Nanobody design against a bacterial alpha-2-macroglobulin MG10 domain-containing protein

The target, an alpha-2-macroglobulin MG10 domain-containing protein from Prevotellaceae: MRRVIVPAESQGRGKAQAKVGEKVKVTLIITADRDYDFVKIVDKRAACLEPVNQLSGYQWGMECYVSPKDNTTNFYFNRLSKGKHFVEMEYYVDRKGDYQSGSCTAECTYSPEFGGRTEAYKMTVNN

The starting nanobody, numbered sequentially along the chain: QVQLVESGGGLVQAGGSLRLSCAASGATSSIKVMTWFRQAPGKEREFVAAVLVRSGVATYLPSVKGRFTISRDNAKNTVYLQMSSLKPEDTAVYYCGGKKTYHNIDYGPPDYWGQGTQVTVSS

Modelled complex:
């Protein structure tokens, strides 16, 4: 599983730069080696990221339920089919400073061998 | 109605480079992911690369990662596959695809196909 922030200012080595008020997208790339049922993904986002859409709801293009929380964005799949999948979430950047995310983790309760984790990313936010 | 037209294929020596283009026209707003597949004679179709239309985030077949780059030009509704360090095993017909969803992007047919463009890499 990979996590990518767009627009990342490119020259960073795991760092992103943004300005207050900018929209950014966080993209997850998930590869499943077979079909899985009831997959949960928890994205521990950087504290400067505020979801553009704060309401929980089903996202048909991603075929998952998206649930933004105070510190995380959670994604629930009833079924995650074999192959590659994208998950995408938009955020406003709401405060200047230097921030570090938590990891993003994937798990499946009924298939404990399924799992994934990303590295943390860092953000520098300027006015 | 979506039309995808590939171009840029040809004959190239091993180690060489080519850039494939895929021009999209019609009702393209439904397309979320653009893909490239390839098919060599006598082999099954193989996923090569995909790019998210809105963000430009990409993923690749492991054997081409580092050699191929998929990218997108928003103004032209065109997707590119920059191929470098080409090998004879890259010889195939390359197809551009478009998907209306984000899931299962490397299996099954995309929602829209191009006609394909031949790439031949000689040793």
């Amino acid at each position: 599983m990979r996590r990518v922030i767009v627009p990342a200012e490119s020259q960073g080595r795991g760092k992103a730069q943004a300005k207050v008020g900018e929209k950014v997208k966080v993209t997850l790339i998930i590869t499943a080696d077979r079909d899985y049922d009831f997959v949960k993904i928890v994205d521990k986002r950087a504290a400067c990221l505020e979801p553009v859409n704060q309401l929980s709801g089903y996202q048909w293009g991603m075929e998952c339920y998206v649930s933004p929380k105070d510190n995380t964005t959670n994604f629930y799949f009833n079924r995650l089919s074999k192959g590659k999948h994208f998950v995408e979430m938009e955020y406003y950047v709401d405060r200047k400073g230097d921030y570090q995310s938590g990891s993003c983790t994937a798990e499946c309760t009924y298939s404990p061998e399924f799992g994934g984790r990303t590295e943390a990313y860092k953000m520098t936010v300027n006015n | 109605q979506v039309q995808l037209v590939e171009s840029g294929g040809g004959l190239v020596q091993a180690g060489g480079s080519l850039r494939l283009s895929c021009a999209a026209s019609g009702a393209t707003s439904s397309i979320k992911v653009m893909t490239w597949f390839r098919q060599a004679p006598g082999k099954e179709r193989e996923f090569v690369a995909a790019v998210l239309v809105r963000s430009g985030v990409a993923t690749y077949l492991p054997s081409v990662k580092g050699r191929f780059t998929i990218s997108r030009d928003n103004a032209k509704n065109t997707v590119y596959l920059q191929m470098s360090s080409l090998k004879p095993e890259d010889t195939a017909v390359y197809y551009c695809g478009g998907k209306k969803t984000y899931h299962n992007i490397d299996y099954g047919p995309p929602d829209y196909w191009g006609q394909g463009t031949q790439v031949t890499v000689s040793s």

All structures and binding effects described here came from computation rather than measurement.

The first mutant, Tyr102Arg in the nanobody's CDR3, was predicted to bind far more weakly than the parent sequence (the best design so far, here the starting one). Tyr102 had rested against the target's Met62 and Phe86 and formed backbone hydrogen bonds with Gly61 and Phe86. The mutant could not be placed reliably on the target, perhaps because this nonpolar patch suits a charged side chain poorly.

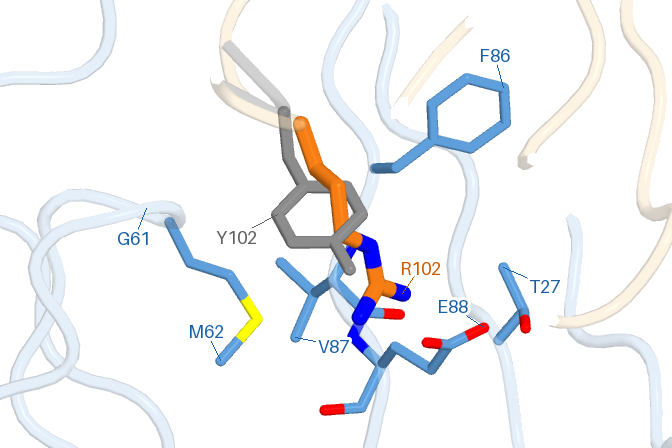
Tyr102Arg laid onto the parent's pose near target Met62 and Phe86, with the old side chain gray, the new one orange and target residues blue. Here and below, any dashes link polar atoms that lie close in one sampled model; the text counts only contacts that most of the models share.

Arg54Lys + Tyr102Arg also ranked far worse. In CDR2, Arg54 had sat near the like charge of target Lys25, and lysine kept that positive charge. The binding mode was again uncertain, and since Tyr102Arg had failed alone, little could be learned about Lys54.

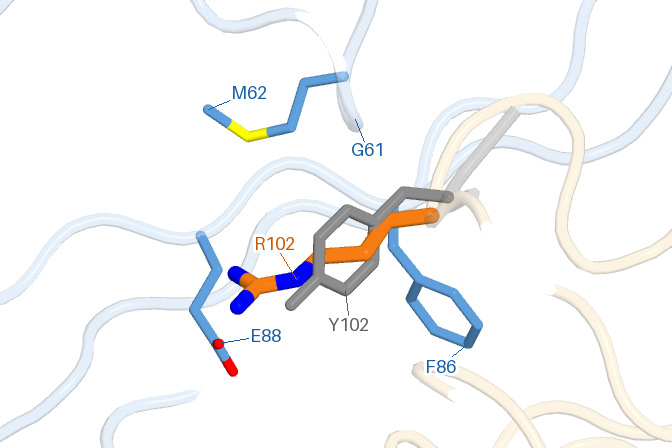
Tyr102Arg from the double mutant, laid onto the parent's pose beside target Gly61, Met62, Phe86 and Glu88.

Asn104Tyr, in CDR3, greatly reduced predicted binding. The backbone of Asn104 had hydrogen-bonded to the target's Lys84 and His85. No dependable pose emerged for tyrosine, whose bulk may have disturbed this close approach of the chains.

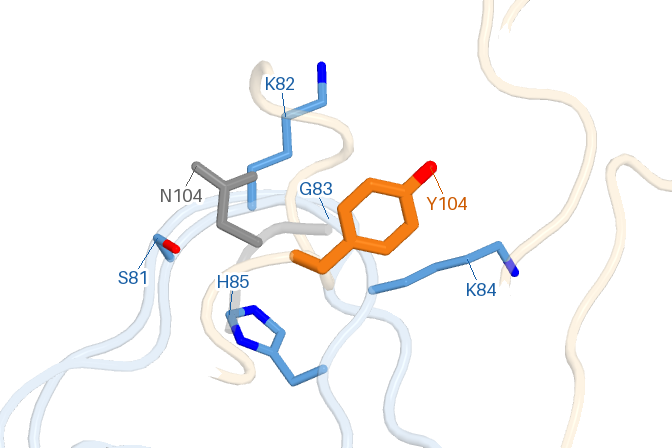
Asn104Tyr overlaid on the parent's pose near target Ser81, Lys84 and His85.

Asn104Glu was likewise predicted to weaken binding sharply, and its placement was unresolved. Glutamate is polar and smaller than tyrosine, so aromatic bulk could not explain both results. Asparagine's compact, neutral side chain may have supported the loop shape needed for those backbone bonds.

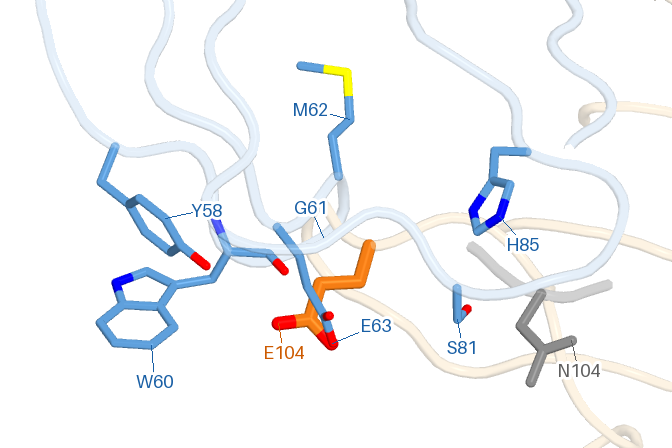
Asn104Glu overlaid on the parent's pose near target Glu63, Ser81 and His85.

With Leu52Trp in CDR2, predicted binding was much reduced. Leu52 had nestled against target Thr27 and Phe86. The mutant had no well-defined pose, possibly because the large, rigid indole did not fit the space leucine had filled.

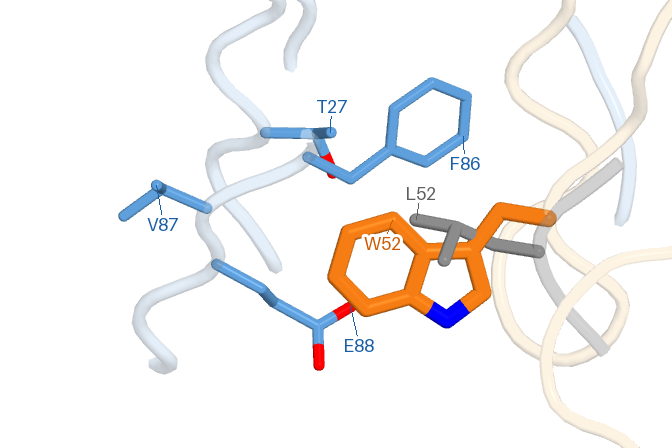
Leu52Trp with target Thr27, Phe86 and Glu88.

Ala50Leu + Ser55Phe, both in CDR2, ranked far below the parent sequence. Ala50 had touched target Phe86, and Ser55 had hydrogen-bonded to Glu88. Both changes added bulk, and phenylalanine removed the hydroxyl, but the unreliable model left it unclear which mattered.

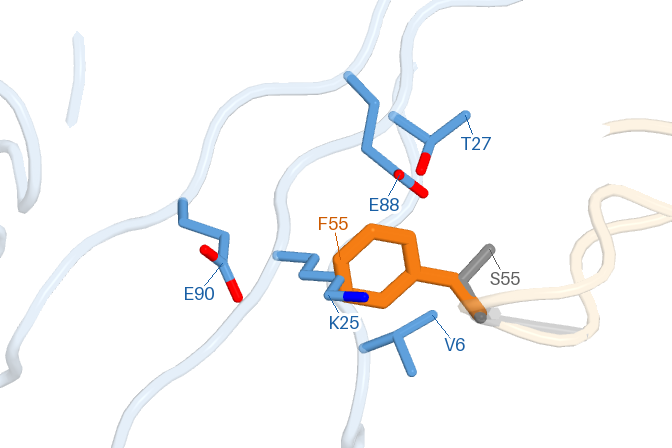
Ser55Phe laid onto the parent's pose near target Val6, Lys25, Thr27 and Glu88.

Thr59Ser + Tyr102Lys was predicted to impair binding severely, and it yielded no trustworthy pose. Thr59 in CDR2 had contacted target Ile29 and Phe86, and serine lacks its methyl group. Lysine again put a positive charge at 102, which fitted the arginine result, although the two changes were not separated.

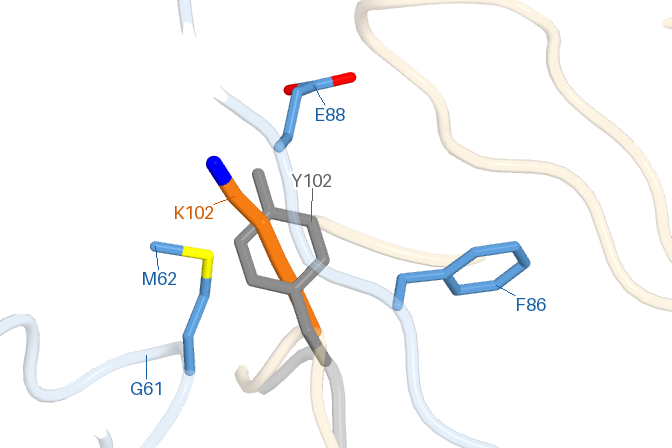
Tyr102Lys laid onto the parent's pose beside target Gly61, Met62, Phe86 and Glu88.

For Leu52Met + Asn104Val, predicted binding fell steeply. Methionine offered a more flexible chain where leucine had met target Thr27 and Phe86, while valine put a branched, nonpolar group at the backbone link to Lys84. The complex was too uncertain to assign blame, though the other replacements of Asn104 made valine a plausible cause.

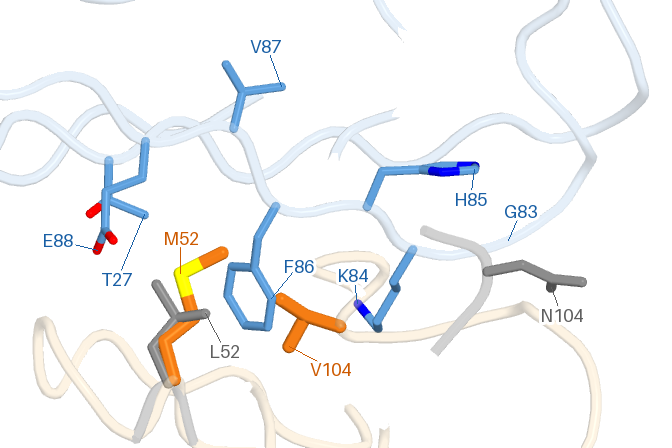
Leu52Met + Asn104Val overlaid on the parent's pose near target Thr27, Lys84, His85 and Phe86.

Tyr102Leu improved predicted binding and became the parent sequence. Leucine kept the backbone bonds with target Gly61 and Phe86 and the packing against Met62 and Phe86, and it also touched Glu88. Elsewhere, the nanobody's Ser55 traded its hydrogen bond to Glu88 for a backbone bond with Gly12, and His103 lost contact with His85. Taken with the arginine and lysine mutants, this suggested that position 102 needed an uncharged, hydrophobic side chain but no ring.

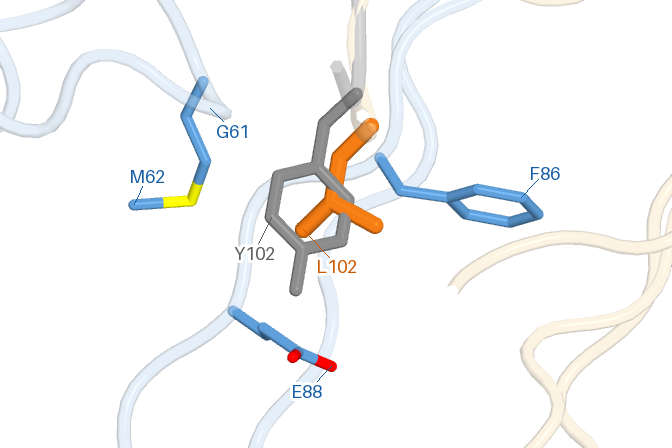
Tyr102Leu with target Gly61, Met62, Phe86 and Glu88.

Asp106Ile, in CDR3 of this new parent, was predicted to bind much more weakly. Isoleucine still lay against target Gly83 and Lys84, but it lost the hydrogen bond from aspartate to the Lys84 backbone. That polar anchor was apparently worth more than a hydrophobic side chain in the same place.

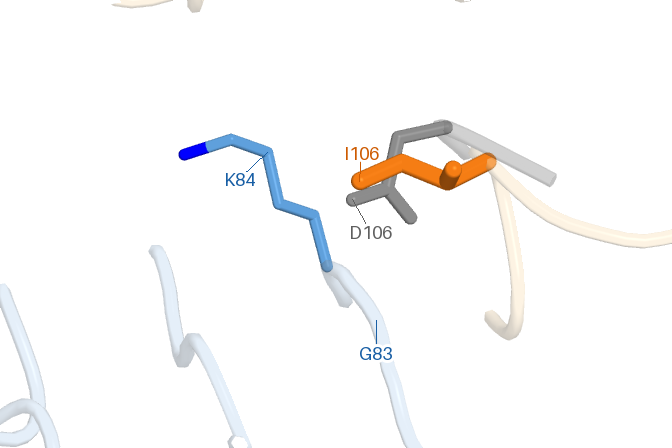
Asp106Ile with target Gly83 and Lys84.

The neighboring change Ile105Thr ranked far worse too. Ile105 had paired its backbone with target Lys84 and leaned on Lys84 and Phe86. Threonine is similarly branched but smaller and polar, and the mutant found no clear pose, suggesting that the hydrophobic contact helped seat CDR3.

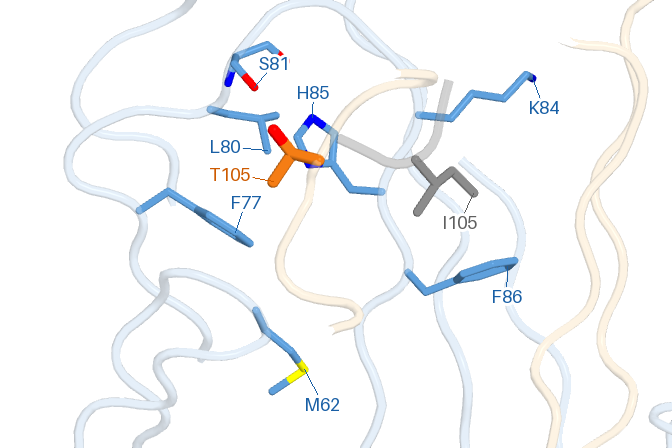
Ile105Thr laid onto the parent's pose near target Lys84, His85 and Phe86.

Arg54Lys + Ser55Thr was predicted to strengthen binding, and both changes were carried forward. In the parent sequence, Arg54 had formed a salt bridge with target Glu9 and a backbone bond with Ser10, but it also sat near the positive Lys25. Lys54 only grazed these residues and Ala8. Thr55 kept the backbone bond with Gly12 and added packing against Val6 and Lys25. The gain may have come from threonine's extra methyl, from eased charge repulsion, or from both.

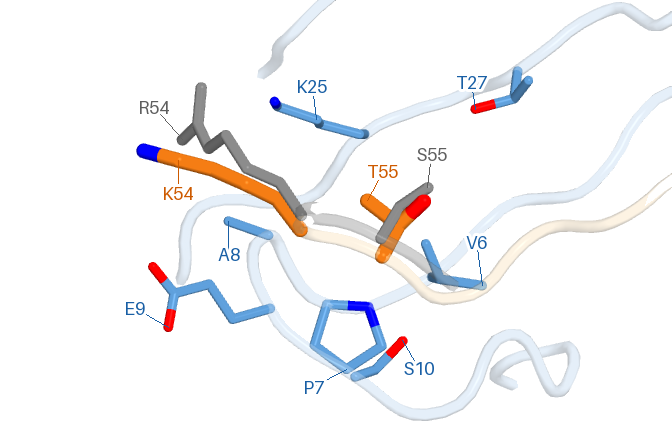
Arg54Lys + Ser55Thr with target Val6, Glu9, Ser10 and Lys25.

His103Tyr, in CDR3, ranked better and became the next parent sequence. Histidine had touched and hydrogen-bonded to target Glu63, with a backbone bond to Gly61. Tyrosine gave up the Glu63 hydrogen bond but kept the backbone one, spread across Met62, Glu63, Phe77, Leu80, Ser81 and His85, and hydrogen-bonded to the backbone of Arg79 and Ser81. The nanobody's Asn104 also gained a hydrogen bond to Ser81, and Lys54 settled against Glu9. The longer side chain seemed to fill a partly hydrophobic recess while its hydroxyl reached polar backbone groups.

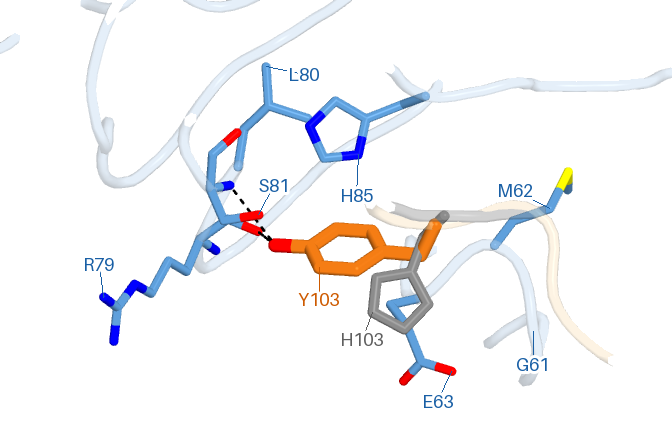
His103Tyr with target Met62, Glu63, Arg79, Leu80, Ser81 and His85.

Gly56Leu + Tyr103Ile reduced predicted binding. Gly56 in CDR2 had skimmed target Ser10, Gln11 and Gly12, and leucine brushed only Ser10. Ile103 kept just the contacts with Met62 and Glu63, losing tyrosine's hydrogen bonds and wider reach. Also lost were Lys54's packing against Glu9, Thr55's backbone bond to Ser10 and Asn104's bond to Ser81. The contacts pointed mainly to position 103, but Gly56Leu was never tested alone.

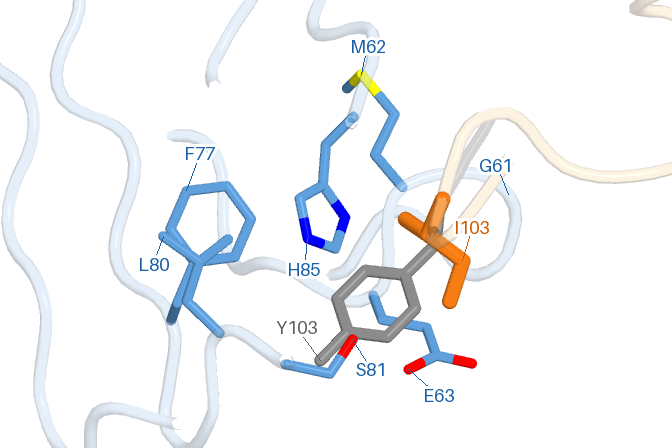
Tyr103Ile with target Met62, Glu63, Phe77, Leu80, Ser81 and His85.

Gly56Asp left predicted binding essentially unchanged and was not kept. Aspartate made a firmer contact with target Gln11 than glycine had, but this seemed to add little.

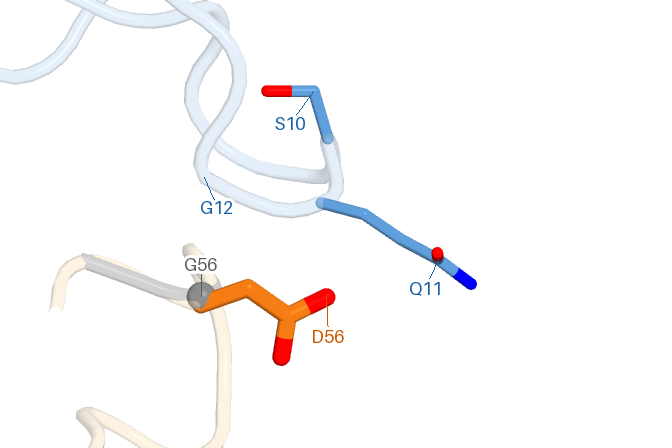
Gly56Asp with target Ser10, Gln11 and Gly12.

The best design overall was Arg54Lys + Ser55Thr + Tyr102Leu + His103Tyr, which ranked far better than the starting nanobody and had a confidently predicted interface.

Its sequence: QVQLVESGGGLVQAGGSLRLSCAASGATSSIKVMTWFRQAPGKEREFVAAVLVKTGVATYLPSVKGRFTISRDNAKNTVYLQMSSLKPEDTAVYYCGGKKTLYNIDYGPPDYWGQGTQVTVSS

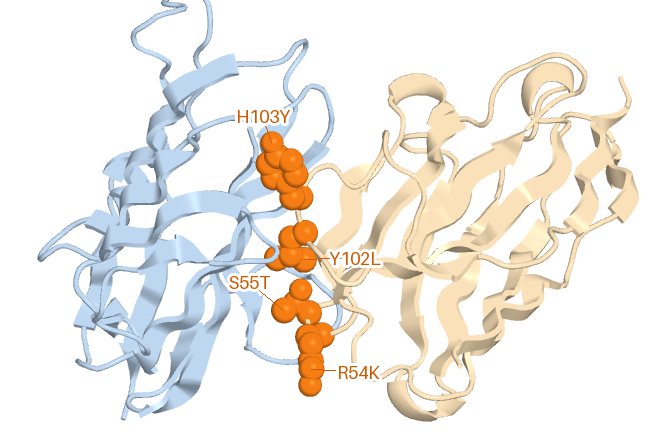
The final complex, with the target pale blue, the nanobody pale orange and the changed side chains as orange spheres.

Overall, the predictions favored a binder that surrounded the target's Phe86 with modest nonpolar groups, supplied by Val33, Leu52, Thr59, Leu102 and Ile105. They also favored a CDR3 held by backbone hydrogen bonds to target Gly61, Lys84 and Phe86. Within that loop, the preferred side chains were an uncharged hydrophobe at 102, a tyrosine at 103 reaching toward target Phe77 and Ser81, asparagine at 104, isoleucine at 105, and an aspartate at 106 bonding to the Lys84 backbone. In CDR2, Lys54 and Thr55 were favored as a pair, with the lysine forming a salt bridge to target Glu9 in the final model, while position 56 tolerated aspartate without benefit.

The predictions argued against positive charge at binder position 102, replacing Asn104, a small polar residue at 105, losing the hydrogen bond at 106, and tryptophan at 52. Added bulk at 50 and 55, and isoleucine at 103, were also disfavored, though only on the evidence of double mutants.